# Side-chain requirements of a minibinder against a bacterial AsnC-type protein

## The starting interface

The starting design was an 88-residue minibinder that sat with its fourth β-strand paired alongside a strand of the target, a bacterial HTH asnC-type domain-containing protein. All structures here were predicted, and every statement about binding was computed from their interfaces rather than measured.

Target sequence: MALLDQIDIKILQALQNNAKVNMKELSAELNISKTPVYERVKRLEEEGYIRNYVALVDNKKVGLPLVVFCNVSLAVHNDEHIQRFKAEIQEIDEVMECYSIGGIYDFFLKVVVKDLAAYDQFVFNKLTKVNGIVKMQSSFVLNEIKHTTALKVVPGE

Starting binder sequence: DMLKEITVQVVEKGQKAILINEDGDYILIYKKGDIVVVKYHSAAYGMVVESTYLKLENKDWQELFKELIEDAEENEGIKLSRFEEKEQ

Structure prediction before any mutation:
């Protein structure tokens, strides 16, 4: 596996800040021509350093201002029940993120909804219907202090 | 701070409790179907800031309800966010 060099890192930094960065401007900043920049971006994509490109949407402006983090416990911890849980969670649009976690809970969810009434409806109509859930502890986001998708990439070796 | 207990309300054979402290924070405890709900409402934020939904399963609701109220009273509202179901 090839290591990331300084040019690769600068490309990743630029793309993480703005995926629509102008290649002419980026190549000038890197002091190389556009062809090597384009070839490096393609390699970073092909090798999986760049997973995909997406737009970040302001959840408040689209009417989904309430963010809730939810700890979930399952009654039974075997492969069959865990796989059912994973499959069922994939089909629930309100769940933005789901992680298997260590500690006293089994899973950690990020849920985005319109308001508290919508969250109650989501819990009773969808989440409690997921096989195996016995406890859900919700913490409501009061204020978003920091949110970034930009990773600080360090050089190889 | 001291919680002020508000009378347990019987609604359709269920029970509901609201426990309020001097700052106006409150814990709401009730059951809907087989799900026990505990909500902590912060007066400072004017909203629910934490909630717990617990499937009752084979537990006795009246016994659990009593334990939840006692736990909330023993904490005297100081650390309502630590309100947890007692393990049986």
């Amino acid at each position: 596996m090839a290591l990331l060099d300084q040019i690769d890192i600068k490309i990743l930094q630029a793309l993480q800040n703005n995926a629509k960065v102008n290649m002419k401007e980026l190549s000038a900043e890197l002091n190389i021509s556009k062809t090597p920049v384009y070839e490096r971006v393609k390699r970073l994509e092909e090798e999986g350093y760049i997973r995909n490109y997406v737009a970040l949407v302001d959840n408040k402006k689209v009417g989904l201002p309430l963010v809730v983090f939810c700890n979930v416990s399952l009654a039974v911890h075997n492969d069959e029940h865990i796989q059912r849980f994973k499959a069922e969670i994939q089909e629930i649009d309100e769940v933005m993120e789901c992680y298997s976690i260590g500690g006293i809970y089994d899973f950690f969810l990020k849920v985005v909804v319109k308001d508290l009434a919508a969250y109650d409806q989501f819990v009773f109509n969808k989440l409690t219907k997921v096989n195996g859930i016995v406890k859900m502890q919700s913490s409501f986001v009061l204020n978003e202090i920091k949110h970034t998708t930009a990773l600080k990439v360090v050089p190889g070796e | 701070d001291m919680l002020k207990e508000i009378t347990v309300q019987v609604v359709e054979k269920g029970q509901k409790a609201i426990l309020i402290n001097e700052d106006g924070d409150y814990i709401l405890i009730y059951k809907k179907g087989d799900i026990v709900v505990v909500k902590y409402h912060s007066a400072a934020y004017g909203m629910v800031v934490e909630s717990t939904y617990l499937k009752l399963e084979n537990k006795d609701w009246q016994e659990l309800f009593k334990e939840l109220i006692e736990d909330a009273e023993e904490n005297e509202g100081i650390k309502l966010s630590r309100f947890e179901e007692k393990e049986q």

Binder Val49, Ser51, Tyr53 and Lys55 formed backbone hydrogen bonds with target Phe140, Ser138, Met136 and Val134, respectively. Beside this pairing, binder Lys32, Ile35, Val37 and Tyr53 gathered around Phe124 on a target helix, while Lys39 and Tyr53 made polar contacts with target Asp120. At one end, binder Tyr45, Met47 and Val49 lay against target Leu142.

## The paired strand and its neighbours

The first variant combined E50T and K55V in the pairing strand. Binder Glu50 had only grazed target Gln137, Ser138 and Phe140, whereas Lys55 had rested against target Val134. Predicted binding fell sharply, and the starting design remained the running best. The variant could not be placed confidently on the target, so neither its contacts nor each substitution's share of the loss could be established.

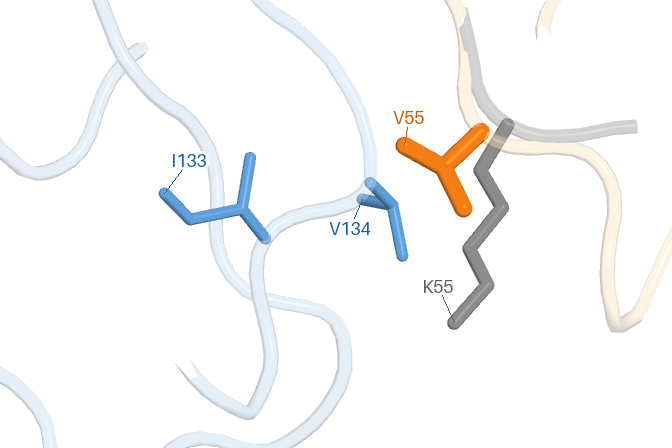
K55V near target Ile133 and Val134, with the old side chain in gray, the new one in orange and target residues in blue. The close-ups each come from a single predicted structure, whose polar contacts are dashed; the description keeps to bonds found in a majority of the models.

E84V replaced a glutamate in the binder's fifth strand that had brushed target Lys135. It was predicted to be harmless but brought no gain, and was not kept. Val84 did pack against Lys135, suggesting that a small nonpolar contact there was worth little.

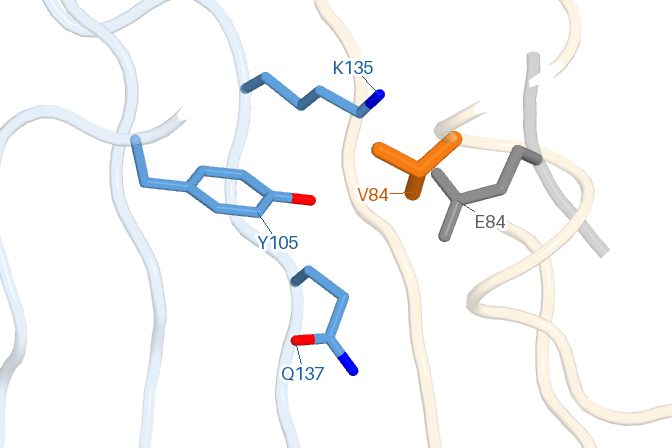
E84V beside target Tyr105, Lys135 and Gln137.

E57F and E84R altered two binder glutamates that had made glancing contact with target Val134 and Lys135, respectively. Computed binding was essentially unchanged, and neither was retained. Phe57, in a loop, lay against Val134, while Arg84 found no steady partner. Either these peripheral positions mattered little or their effects cancelled.

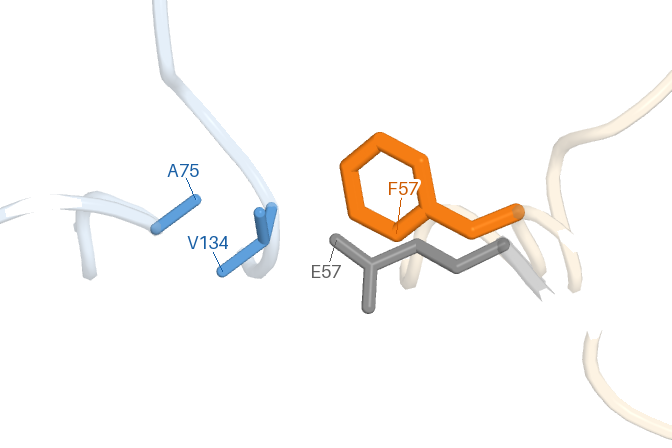
E57F beside target Ala75 and Val134.

M47R and S51A both lay in the pairing strand, where binder Met47 had touched target Leu142 and Ser51 had bonded through its backbone to target Ser138. This variant was a better predicted binder and became the running best. Arg47 still contacted Leu142, and Ala51 kept the backbone bond while adding a contact with target Phe140. A methyl group may suit that aromatic neighbour better than a hydroxyl, which is costly to bury, but neither substitution could be credited separately.

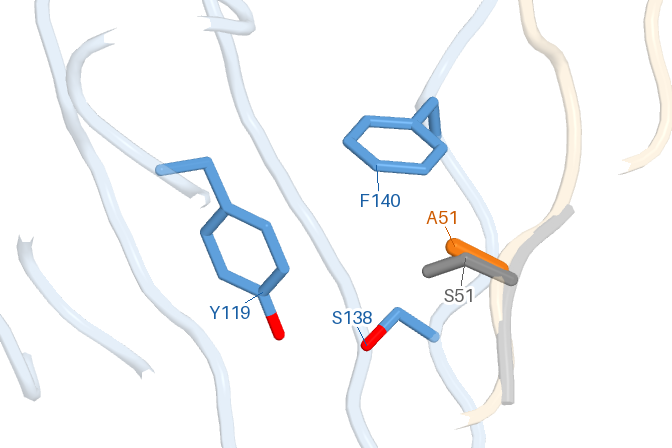
S51A beside target Tyr119, Ser138 and Phe140.

## The binder's sheet and the target's helical flank

A17L enlarged a residue in the binder's first strand that had no lasting contact with the target. It was predicted to weaken binding and was discarded. Leu17 also stayed off the target, but binder Lys55 lost a hydrogen bond to the backbone of target Ile133 that was present in the running best. The extra bulk may have shifted the binder's fold.

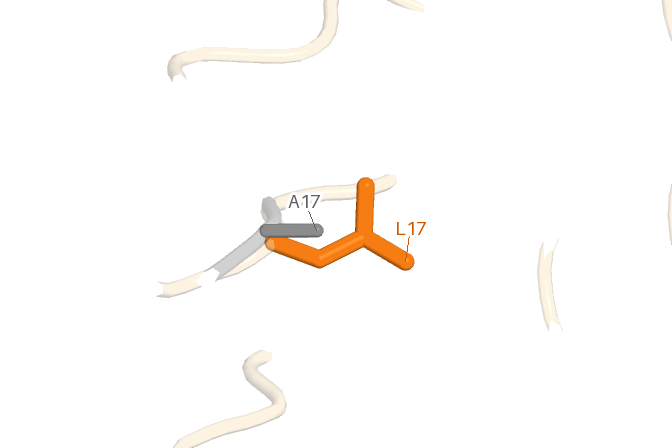
A17L, with no target residue near enough to be drawn.

I35M and Y53F were introduced together. Binder Ile35, in the third strand, had touched target Phe124 and Thr128, while Tyr53 had nestled among target Tyr119, Val123, Phe124 and Met136 and hydrogen-bonded to Asp120. Computed binding went down, and the pair was dropped. Met35 kept its partners, but Phe53 lost the Asp120 bond and the Tyr119 contact, and the bond from binder Lys55 to target Ile133 also disappeared. Removal of the tyrosine hydroxyl was a plausible cause, although the more flexible methionine could have contributed.

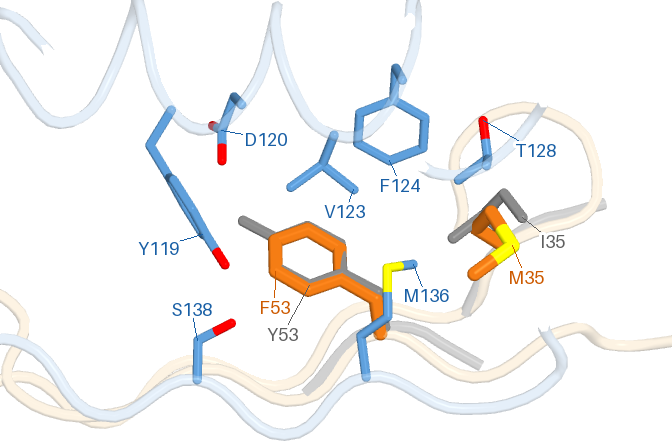
Y53F and I35M among target residues including Tyr119, Asp120, Phe124 and Thr128.

K55E reversed a charge at the end of the pairing strand. In the running best, binder Lys55 lay along target Thr128, Ile133 and Val134 and donated hydrogen bonds to the backbones of the first two. The variant was predicted to bind far worse and was rejected. No reliable arrangement of the complex emerged. Lysine's ammonium group suits backbone carbonyl oxygens, whereas glutamate cannot donate to them and would probably be repelled. Loss of the lysine may also explain the earlier result with valine.

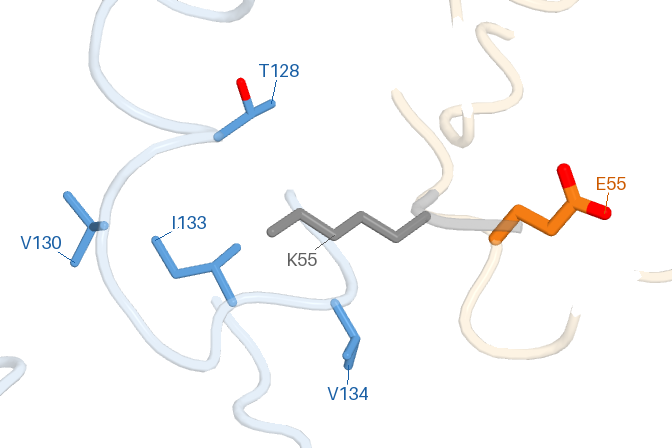
K55E laid onto the earlier design's pose, near target Thr128, Val130, Ile133 and Val134.

I35A shortened the binder side chain that had spanned target Phe124 and Thr128. The result was a poorer predicted binder, so isoleucine stayed. Ala35 reached only Phe124, and binder Lys55 again lost its bond to target Ile133. Alanine was probably too small to fill this part of the interface.

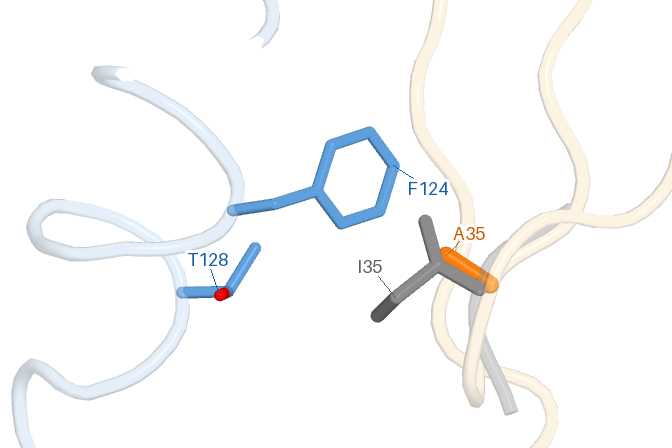
I35A beside target Phe124 and Thr128.

R47F and K55N changed opposite ends of the pairing strand, where binder Arg47 had met target Leu142 and Lys55 had engaged target Thr128, Ile133 and Val134. Computed binding dropped steeply, leaving the running best in place. The modelled placement was too uncertain to yield contacts. Asparagine can donate hydrogen bonds but lacks lysine's reach and charge, an explanation consistent with the other substitutions at position 55, although Phe47 could not be excluded as a cause.

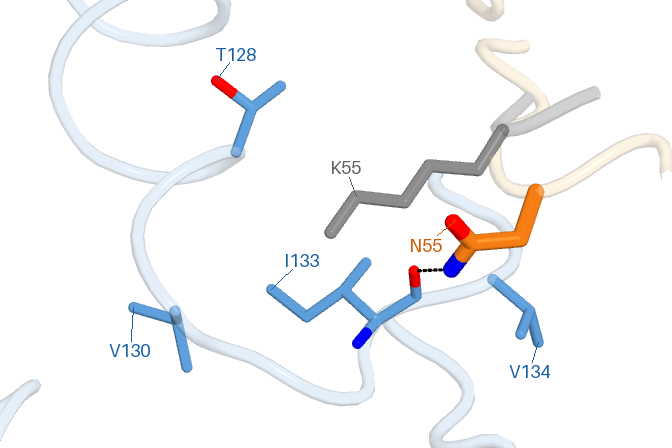
K55N near target Thr128, Val130, Ile133 and Val134.

Y40F removed the hydroxyl from a third-strand binder residue that had no steady target partner. It was predicted to be harmful and was not kept. Phe40 had no such partner either, and the contacts did not explain the result.

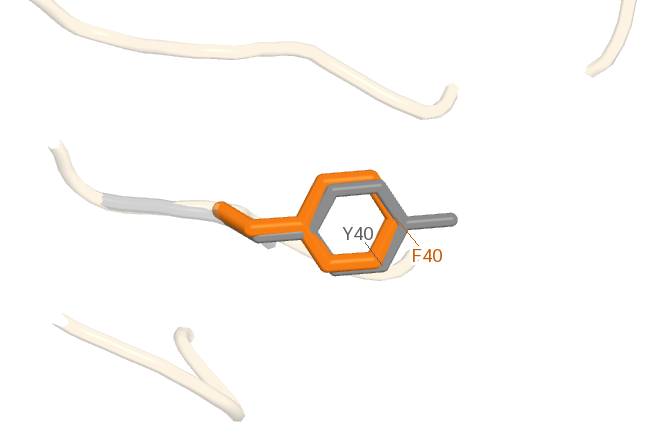
Y40F, with no target residue close enough to appear.

K32R exchanged basic residues in the binder's second strand, where Lys32 had leaned on target Phe124. Predicted binding stayed about level, and lysine was retained. Arg32 made the same contact, presumably because either long side chain could lie against the ring.

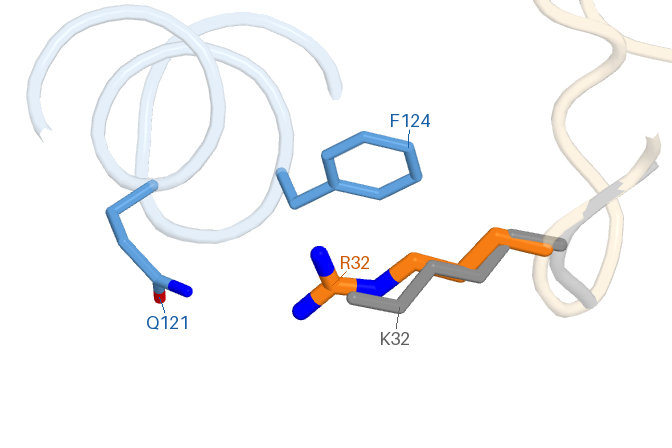
K32R beside target Gln121 and Phe124.

## The binder's helices and the centre of the interface

L64D placed an acid in the binder's second helix, where Leu64 had made no persistent target contact. It was predicted to strengthen binding and joined M47R and S51A in the running best. Asp64 packed against target Lys135 and formed a salt bridge with it. Binder Asn58 also gained contact with target Val134, while binder Glu50 lost a hydrogen bond to target Gln137 and binder Thr52 parted from Lys135. The new charge pair probably outweighed those losses.

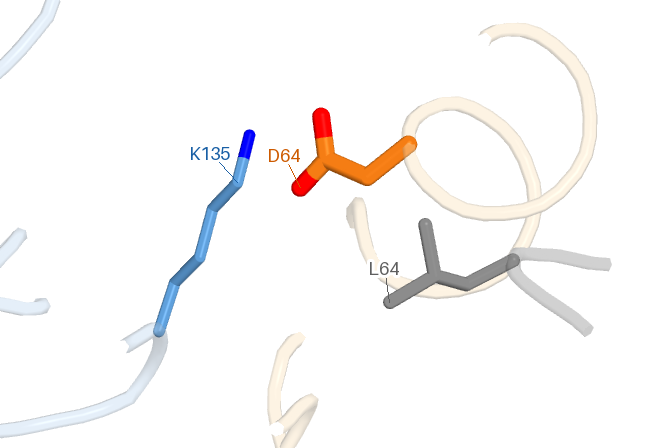
L64D beside target Lys135, with the old binder laid onto the new pose.

Q9K and I27L altered the binder's first helix and second strand, at positions without stable target contacts. The variant was a much poorer predicted binder and was set aside. Neither new residue engaged the target. Binder Thr52 returned to target Lys135, but binder Lys55 lost its packing against target Thr128 and Ile133 and its bond to the latter. This suggested an effect transmitted through the fold from either or both substitutions.

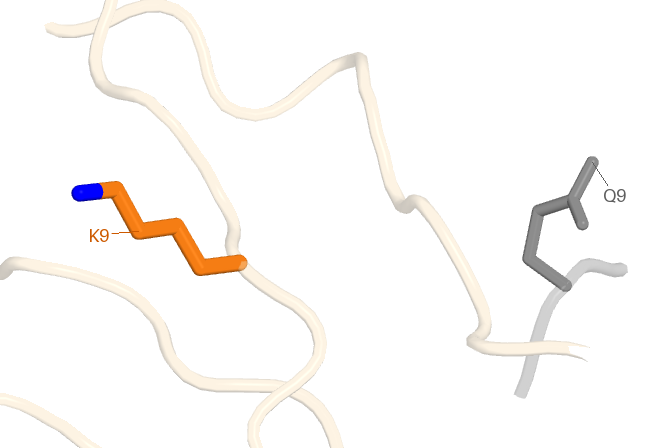
Q9K, with the old binder laid onto the new pose and no target residue near enough to show.

A51S restored the original serine where binder Ala51 had touched target Phe140, and N58I replaced the loop residue resting on target Val134. Together they were predicted to weaken binding greatly, and neither was carried forward. Ser51 kept alanine's contacts, but Ile58 left Val134. Packing was also lost between binder Val48, Tyr53 and Asp64 and target Leu116, Tyr119 and Lys135, respectively, although binder Glu50 and Thr52 regained their earlier contacts. The interface seemed to have shifted broadly, and since serine also touched Phe140 here, that contact alone could not establish a preference for alanine.

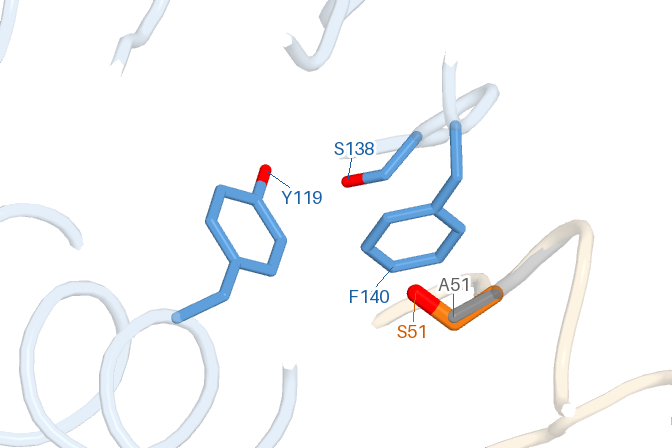
A51S beside target Tyr119, Ser138 and Phe140.

A51V and Y53W enlarged neighbouring binder side chains, Ala51 by target Phe140 and Tyr53 between the target's helix and Met136. Computed binding went far down, and the running best stood. Val51 added a contact with target Tyr119. Trp53 reached target Thr128 and Ile133 but gave up Tyr119, Phe124 and the Asp120 bond. Binder Lys55 and Val48 lost hold of target Thr128 and Phe140, respectively, while binder Glu50 engaged target Gln137. Both substituted positions kept their backbone bonds, so side-chain crowding was a likely cause.

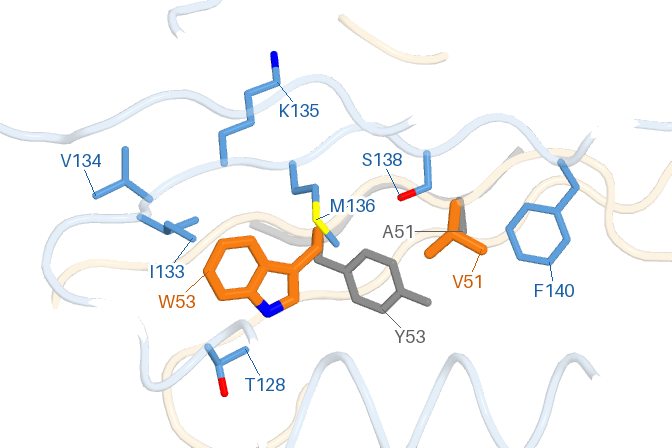
Y53W and A51V among target residues including Thr128, Ile133, Met136 and Phe140.

L68V shortened a residue in the binder's second helix that had no regular contact with the target. It was predicted to be very harmful and was rejected. Val68 likewise stayed out of the interface, yet binder Lys55 lost its packing against target Thr128 and Ile133 and its bond to Ile133, while binder Thr52 regained target Lys135. Valine is smaller than leucine and less suited to helices, and may have disturbed the support behind the sheet.

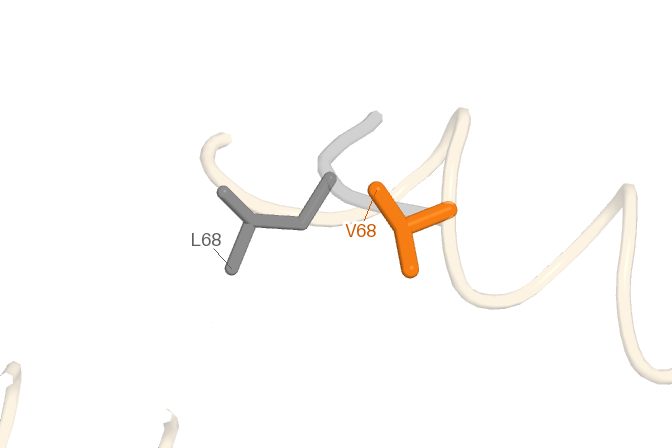
L68V, with the old binder laid onto the new pose and no target residue within drawing range.

## The interface as a whole

The best design overall carried M47R, S51A and L64D. It was predicted to bind far better than the starting design, and its interface was modelled with confidence.

Final binder sequence: DMLKEITVQVVEKGQKAILINEDGDYILIYKKGDIVVVKYHSAAYGRVVEATYLKLENKDWQEDFKELIEDAEENEGIKLSRFEEKEQ

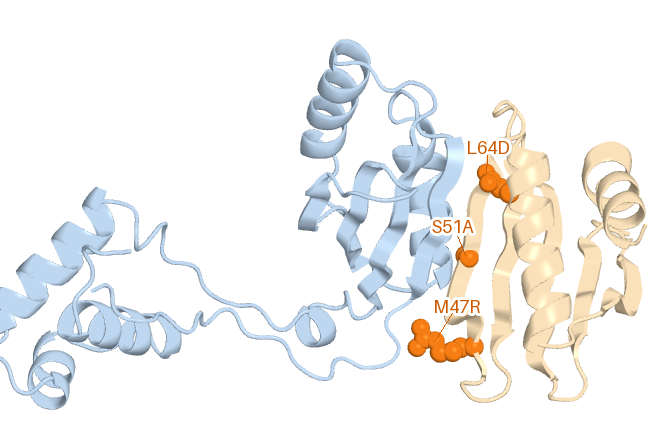
The final complex, with the target in pale blue, the binder in pale orange and the side chains changed by M47R, S51A and L64D as orange spheres.

The predictions favoured a binder strand paired with the target from Val134 to Phe140 through binder positions 49, 51, 53 and 55. The clearest side-chain preference was for lysine at 55, long enough to bond with the backbone at target Thr128 and Ile133. Aspartate was favoured at 64, opposite target Lys135, as was a substantial nonpolar residue such as isoleucine at 35, against target Phe124 and Thr128. Tyrosine at 53, bonding to target Asp120, and a small alanine at 51 were supported only by paired substitutions. Binder position 32 accepted lysine or arginine, and either methionine or arginine at 47 covered target Leu142. Binder Val37, Lys39, Tyr45, Val48, Val49 and Leu54 also lined the interface but were never varied.

The predictions argued against replacing binder Lys55, trimming Ile35, enlarging positions 51 and 53 together, or combining Ser51 with Ile58, and showed no benefit from extra nonpolar contact at 57 or 84. They also favoured leaving the supporting fold intact at binder Ala17, Tyr40, Leu68 and the Gln9 and Ile27 pair, where even modest substitutions lowered computed binding without any steady contact with the target.